Researcher: The target is a stress responsive protein from Bacteroidota. The site is mostly helical, with a short stretch of loop, and the binder is a nanobody.

Target sequence: MVKHVVMWRFKDEANGNTKSENIKKTIEILQSLKGKIETLSSLETGENFNPSEAAFDLVLITTHPDKEGLDAYQTHPDHKEAGAFIGSVVSERVVTDFEF

Starting nanobody: QVQLVESGGGSVQAGGSLRLSCAASGNISNIVAMGWFRQGPGKEREGVASILIRTDFRYYTDSVKGRFTISQDNAKNTIYLQMNSLKPEDTAMYFCAGLFERDEDGGDYYVERYWGRGTQVTVSS

In silico complex, binder last:
């Protein structure tokens, strides 16, 4: 099994919307991927509640059968479309991928 | 080059309806999202509705949910905004915008945004 963990910081305003609105849109878009991509075994999102200078705003946690399954998820057209929107509203992205 | 052309604006009394269109032309094969934005007198521009082209995922700002409907005709590279139950506070210049994918190292896409010139919507009491 492979776990993919992504965290974002969002722009204060993007696309005529506040940070809070863009976080909600991003959560809805990400959750809409459930059950639509064969190699996406699970998907969780979490909005940060504890502010600090080190804090990110949103976490995405996905699981996949193996490394090939993660690649198939990341190159899937539905994921690419979601990623294009997310890229328009975020300022920073960090990732950790690991086997478990 | 990408060109976005809005049409369908005009004047209507409160409670009325309008349908906006935005046709995309030029190098549009990498379009990933389109949407409607508006700017009222003395106000900042705000998002109204957006659509992800491939998945047809649709998003609306809270003030228009249940009244406005975004849709697409992919054969014509056109999106629409059906605006029902219009209110004076919907008075604004409405802009079409398109998000176009750009490859980037590191896995996520960055987008290039294009804007139309806008179409005026005026709702009188």
């Amino acid at each position: 099994m492979v776990k993919h963990v992504v965290m974002w910081r969002f722009k204060d305003e993007a696309n005529g919307n506040t940070k809070s609105e863009n976080i909600k849109k991003t959560i809805e878009i990400l959750q809409s991927l459930k059950g639509k991509i064969e190699t996406l075994s699970s998907l969780e999102t979490g909005e940060n509640f504890n502010p600090s200078e080190a804090a990110f705003d949103l976490v995405l946690i996905t699981t996949h059968p193996d490394k090939e399954g993660l690649d198939a998820y990341q190159t899937h057209p539905d994921h690419k479309e979601a990623g294009a929107f997310i890229g328009s509203v975020v300022s920073e992205r960090v990732v950790t991928d690991f086997e478990f | 080059q990408v060109q976005l052309v809005e049409s369908g604006g005009g004047s209507v009394q409160a409670g009325g309806s309008l349908r906006l269109s935005c046709a995309a032309s030029g190098n549009i094969s990498n379009i990933v999202a389109m949407g409607w934005f508006r700017q009222g007198p003395g106000k900042e521009r705000e998002g109204v509705a957006s659509i992800l082209i491939r998945t047809d995922f649709r998003y609306y700002t809270d003030s228009v949910k249940g009244r406005f409907t975004i849709s697409q005709d992919n054969a014509k590279n056109t999106i629409y905004l059906q605006m029902n139950s219009l209110k004076p506070e919907d008075t604004a210049m409405y802009f079409c915008a398109g998000l176009f994918e750009r490859d980037e190292d590191g896995g996520d896409y960055y987008v290039e945004r294009y804007w139309g010139r806008g179409t005026q919507v005026t709702v009188s009491s």

Which residues form the site?

Modeller: The target offers a loop at N15 to N17 and helical faces spanning E21 to S32 and P77 to S88. Numbering runs sequentially along each chain, without an antibody scheme. All structures and binding effects here come from computed models of the complex, not from measurements.

Researcher: The first trial mutates the nanobody's CDR2 with R54L. The arginine touches target P77, forms a salt bridge with D78 and hydrogen-bonds to E81 through its backbone. How does the variant compare with the start?

Modeller: It is predicted to bind more weakly, so the starting design remains the current lead. Its placement is too uncertain to read contacts from. Losing the salt bridge may be costly in this particular sequence background.

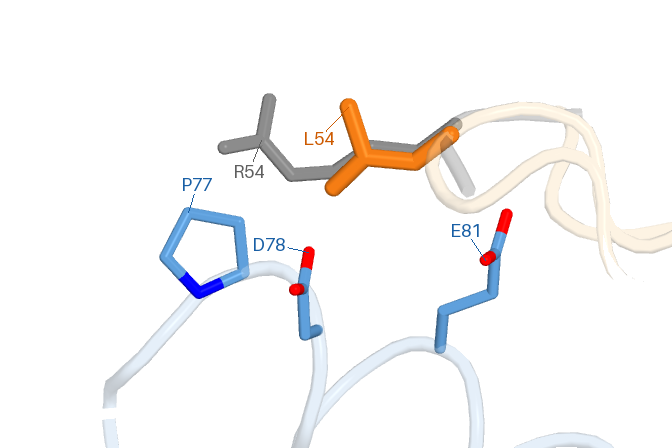
R54L beside target P77, D78 and E81, with the old side chain gray, the new one orange and target residues blue. Dashes in these pictures mark polar contacts in a single prediction; the text counts only contacts that most of the models share.

Researcher: Binder I53 also makes a backbone hydrogen bond to target E81. How would you characterise I53V?

Modeller: Predicted binding is impaired, and no reliable pose emerges. Valine has the same backbone, so that bond doesn't explain the result. The larger isoleucine may help support the loop.

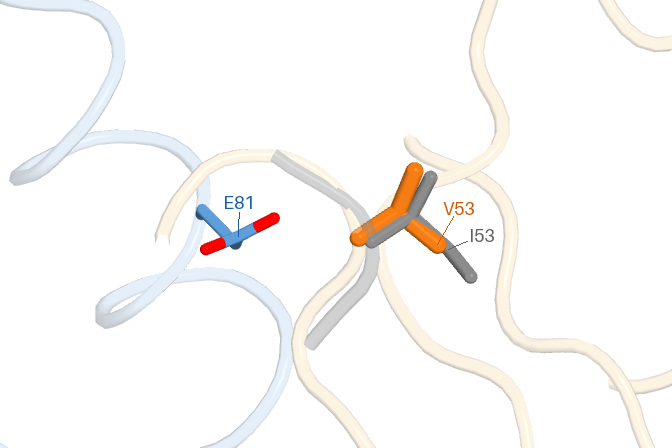
I53V shown with target E81.

Researcher: Take I53R/F57Y/R113E. I53 bonds to target E81, F57 lies against target E28, I29 and S32, and R113 in CDR3 touches and hydrogen-bonds to target N15. Does this damage the interface?

Modeller: Yes, predicted binding likely suffers. The new contacts are uncertain, and the effect can't be assigned to any one mutation.

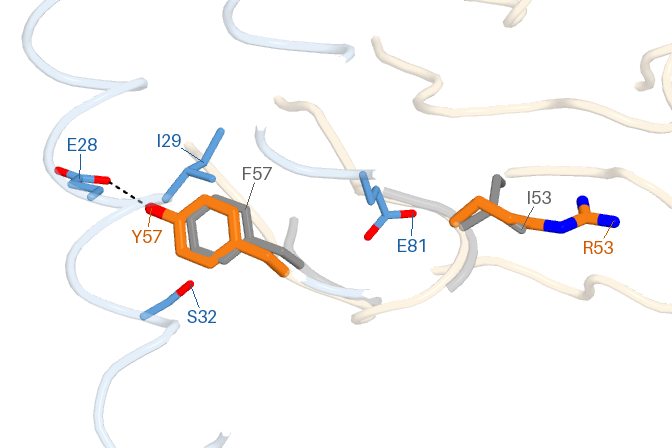
F57Y and I53R with target E28, I29, S32 and E81.

Researcher: Y59 in CDR2 rests against target K25 and E28. How does Y59E bind compared with the current lead?

Modeller: It is expected to bind less tightly. Its geometry is unresolved, but replacing a ring with a negative charge near target E28 plausibly brings repulsion as well as poorer packing.

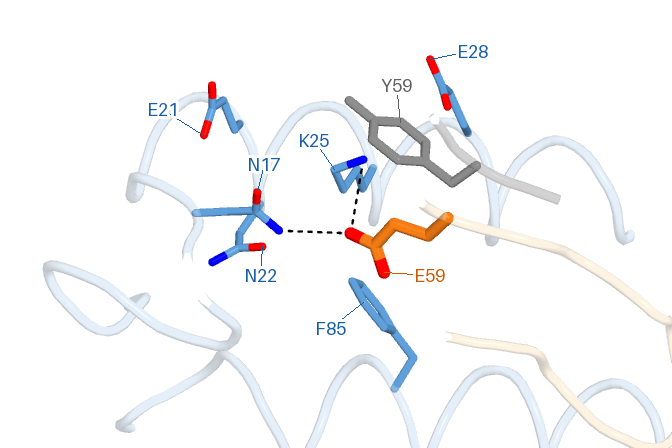
Y59E among target residues including E21, K25 and E28.

Researcher: L52 in CDR2 sits against target I29 and E81. What is the outcome of L52F?

Modeller: Weaker computed binding, with no dependable placement. Phenylalanine is still hydrophobic, so I suspect its larger, rigid ring fits this space poorly.

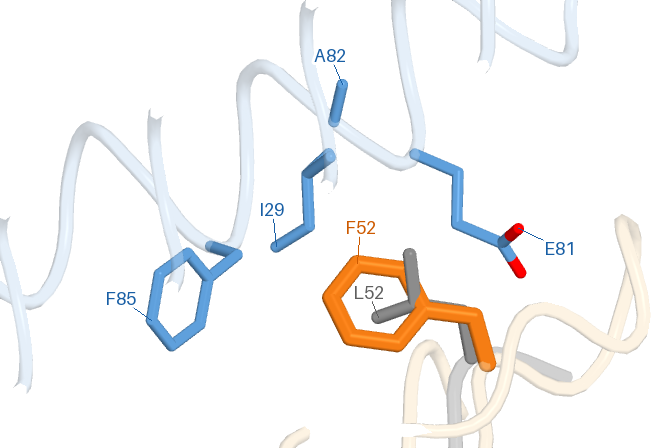
L52F with target I29, E81, A82 and F85.

Researcher: T55 in CDR2 touches target D78 and hydrogen-bonds to E81 through both backbone and side chain. Does T55S harm binding?

Modeller: No, the prediction is that it likely helps, and T55S joins the current lead. Serine keeps both bonds to target E81 and gives up the D78 contact. Removing the methyl group may let the hydroxyl settle more comfortably against this acidic patch.

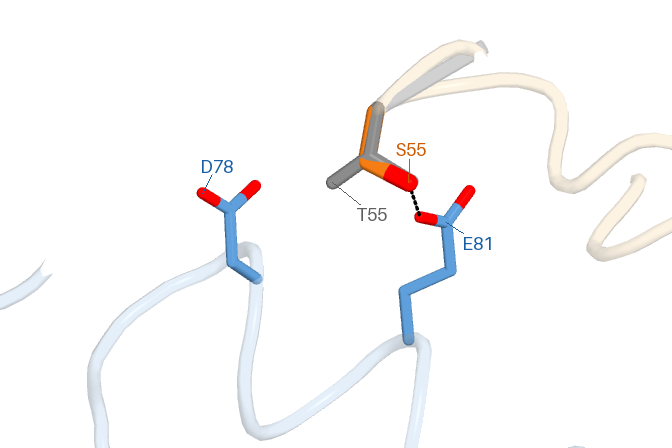
T55S beside target D78 and E81.

Researcher: R54H/F57W/R113A changes the arginine at target P77, D78 and E81, the ring on target E28, I29 and S32, and the arginine at target N15. How does it compare?

Modeller: It is modelled as binding more weakly than the current lead. Without a trustworthy pose, I can't separate the bulkier ring from the loss of either arginine.

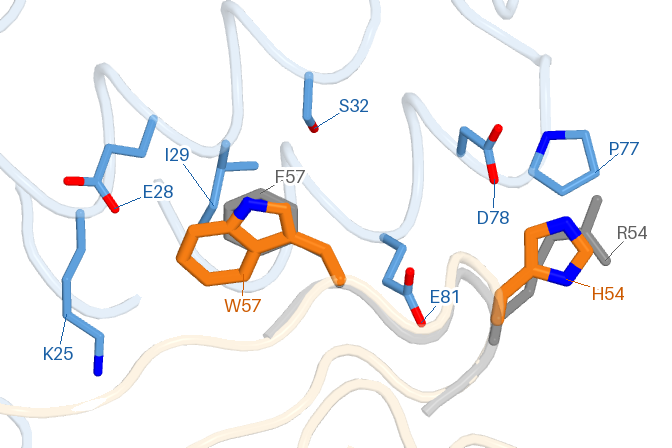
R54H and F57W with target residues including I29, S32, D78 and E81.

Researcher: Consider V32S/L52E/F57R. V32 in CDR1 touches target A84, while L52 and F57 share target I29 and reach E81 and S32, respectively. How would you characterise the result?

Modeller: Severely impaired binding is predicted, and the new contacts can't be established. Putting polar or charged groups in place of three hydrophobic side chains probably disrupts packing on the helices, though their individual shares are unknown.

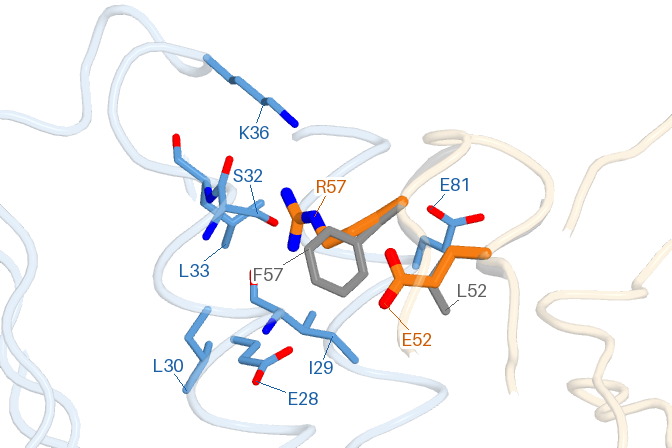
F57R and L52E laid onto the earlier design's pose, near target E28, I29, S32 and E81.

Researcher: Y59H replaces the tyrosine lying on target K25 and E28. Does the interface suffer?

Modeller: No, predicted binding likely holds, and the current lead keeps tyrosine. Histidine touches target K25 but not E28. Binder G47 also loses a backbone hydrogen bond to target N17, and binder L99 leaves target F85. A smaller ring against the lysine may be enough.

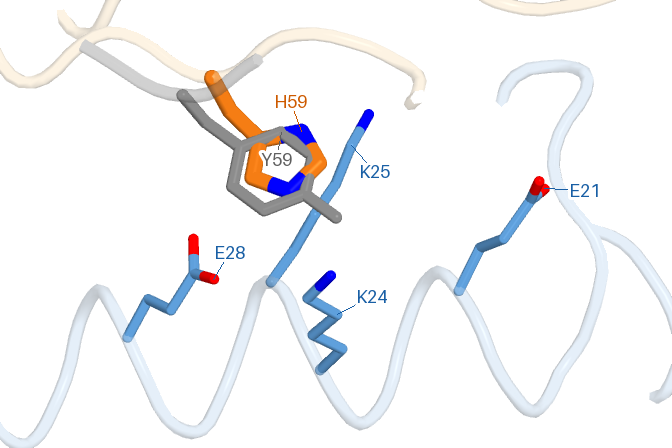
Y59H with target E21, K24, K25 and E28.

Researcher: Binder R113 touches and hydrogen-bonds to target N15. How does R113K compare with the current lead?

Modeller: It is expected to bind about as well, and isn't carried forward. Lysine preserves both interactions, which probably explains the similarity, although binder L99 loses contact with target S88.

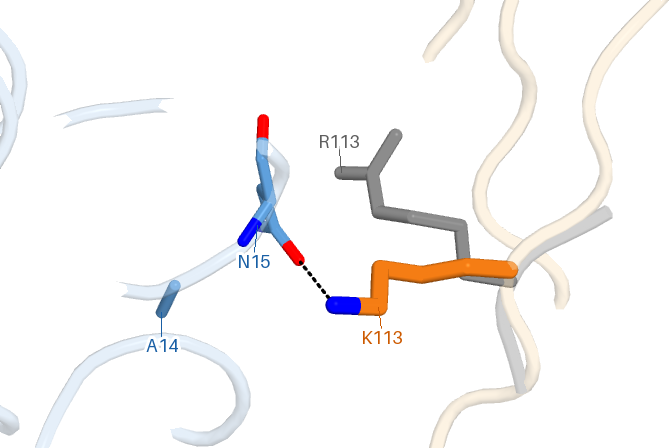
R113K beside target A14 and N15.

Researcher: R54N/F57W/Y59Q lies entirely in CDR2. The old residues meet target P77, D78 and E81 on one helix, and K25, E28, I29 and S32 on the other. What is the outcome?

Modeller: A large loss of predicted binding, with no settled pose. Altering contacts on both helices may be too disruptive, but no mutation is isolated as the cause.

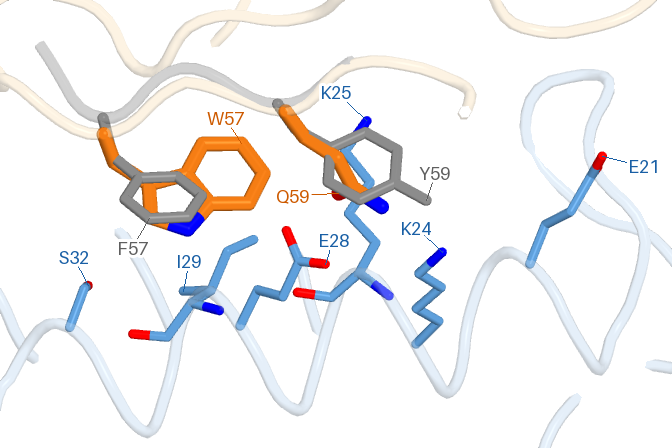
Y59Q and F57W laid onto the earlier design's pose, near target K25, E28, I29 and S32.

Researcher: Now R54L/E104D/R113L. R54 meets target P77, D78 and E81, E104 in CDR3 has no consistent target contact, and R113 bonds to target N15. Does this damage the interface?

Modeller: No, predicted binding likely benefits greatly, and all three mutations enter the current lead. L54 loses the salt bridge but lies against target P77 and E81, keeping its backbone bond. L113 touches target N15 without a hydrogen bond, and D104 still has no steady partner. In the framework, F37 gains contact with target N17 while G47 loses its backbone bond to it.

The leucines may suit these surfaces by shape, but none of the mutations can take sole credit. R54L alone is predicted to weaken the starting design, so its surroundings, which now include S55, seem to matter.

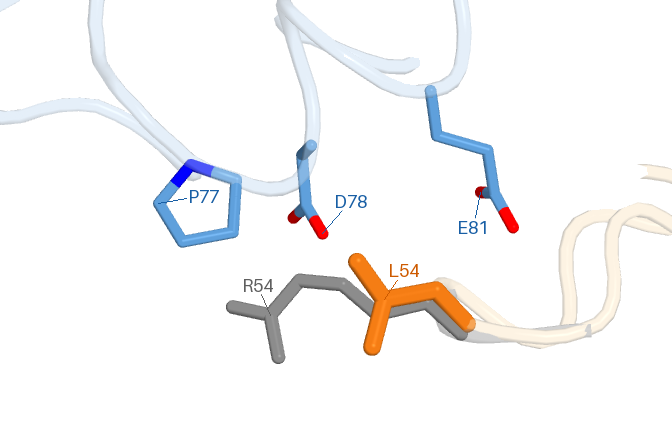
R54L with target P77, D78 and E81.

Researcher: Binder V32 touches target A84. How does V32L compare with the current lead?

Modeller: It is predicted to bind more tightly, and is kept. Leucine reaches target E81 and F85 as well as A84, so the longer hydrophobic side chain probably fills space along that helix. Binder Y59 also gains target K24, and binder L99 trades target S88 for N15.

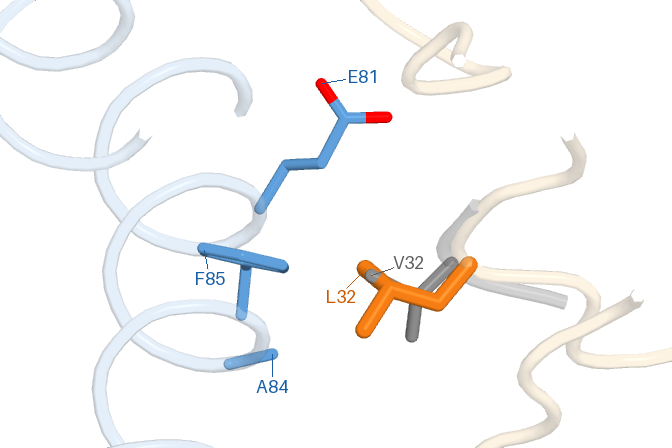
V32L beside target E81, A84 and F85.

Researcher: D108 in CDR3 has no persistent contact with the target. How would you characterise D108N?

Modeller: Computed binding is essentially unchanged, so the current lead stands. Asparagine finds no steady partner either, suggesting that this charge matters little to the interface.

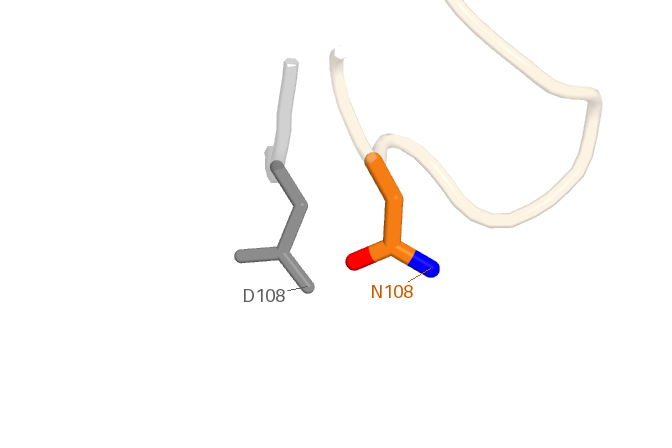
D108N, with no target residue close enough to be drawn.

Researcher: L52N replaces the leucine against target I29 and E81. Does it hurt binding?

Modeller: Yes, modelled binding likely suffers badly, and leucine stays. The variant can't be placed reliably, but a polar amide is presumably a poor partner for hydrophobic target I29.

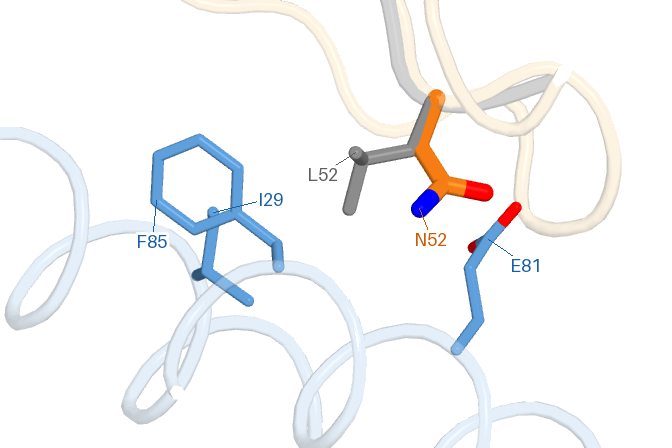
L52N laid onto the earlier design's pose, with target I29, E81 and F85.

Researcher: Binder L54 touches target P77 and E81, with a backbone bond to the latter. How does L54F compare?

Modeller: It is predicted to bind much as the current lead does, and isn't adopted. Phenylalanine keeps those contacts and adds target D78, while binder Y59 gains a hydrogen bond to target E21. The contacts don't explain why these additions bring no clear benefit.

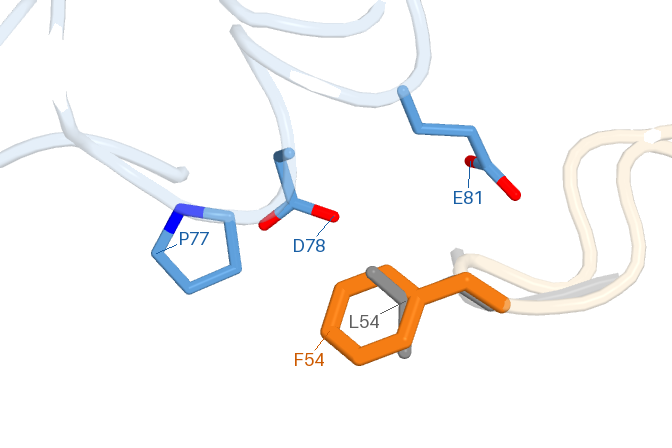
L54F with target P77, D78 and E81.

Researcher: Which design is best overall?

Modeller: The one carrying V32L/R54L/T55S/E104D/R113L. Its predicted binding is far better than the start's, and its interface is modelled with confidence.

Final sequence: QVQLVESGGGSVQAGGSLRLSCAASGNISNILAMGWFRQGPGKEREGVASILILSDFRYYTDSVKGRFTISQDNAKNTIYLQMNSLKPEDTAMYFCAGLFERDDDGGDYYVELYWGRGTQVTVSS

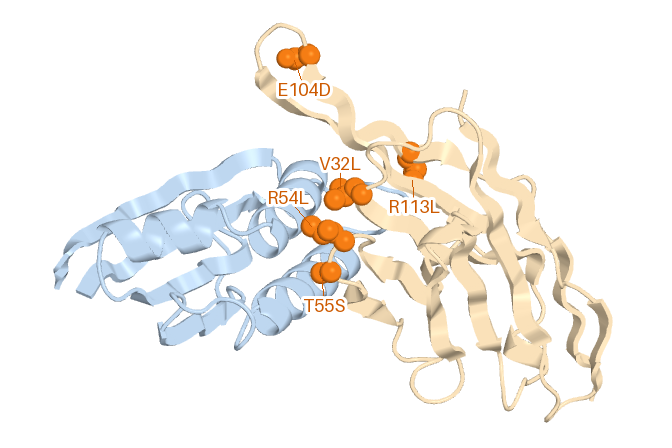
The whole final complex, with the target pale blue, the binder pale orange and side chains that differ from the start as orange spheres.

Researcher: What does this target want from a binder?

Modeller: The predictions favor hydrophobic packing on both helices, around a hydrogen-bonded anchor at target E81. That glutamate engages the backbone of binder residues 53 to 55 and a small hydroxyl at 55, where serine outdoes threonine. Isoleucine is preferred to valine at 53. Binder L32 covers target A84 and F85, while binder L52 and F57 cover target I29. Every variant replacing F57 fares worse, though always alongside other mutations.

Binder position 59 suits a ring, tyrosine or histidine, against target K25. Positions 54 and 113 need no positive charge in the final background: leucine or phenylalanine serves at 54, and leucine at 113 meets target N15. The final model also has binder F37 and W115 on the target's loop, a hydrogen bond from binder S50 to target K25, and salt bridges from binder D62 and K65 to target K24 and E28, respectively. None of those is tested by mutation.

The predictions argue against a polar or bulkier residue at 52, a negative charge at 59, and dismissing a mutation on the evidence of a single sequence background.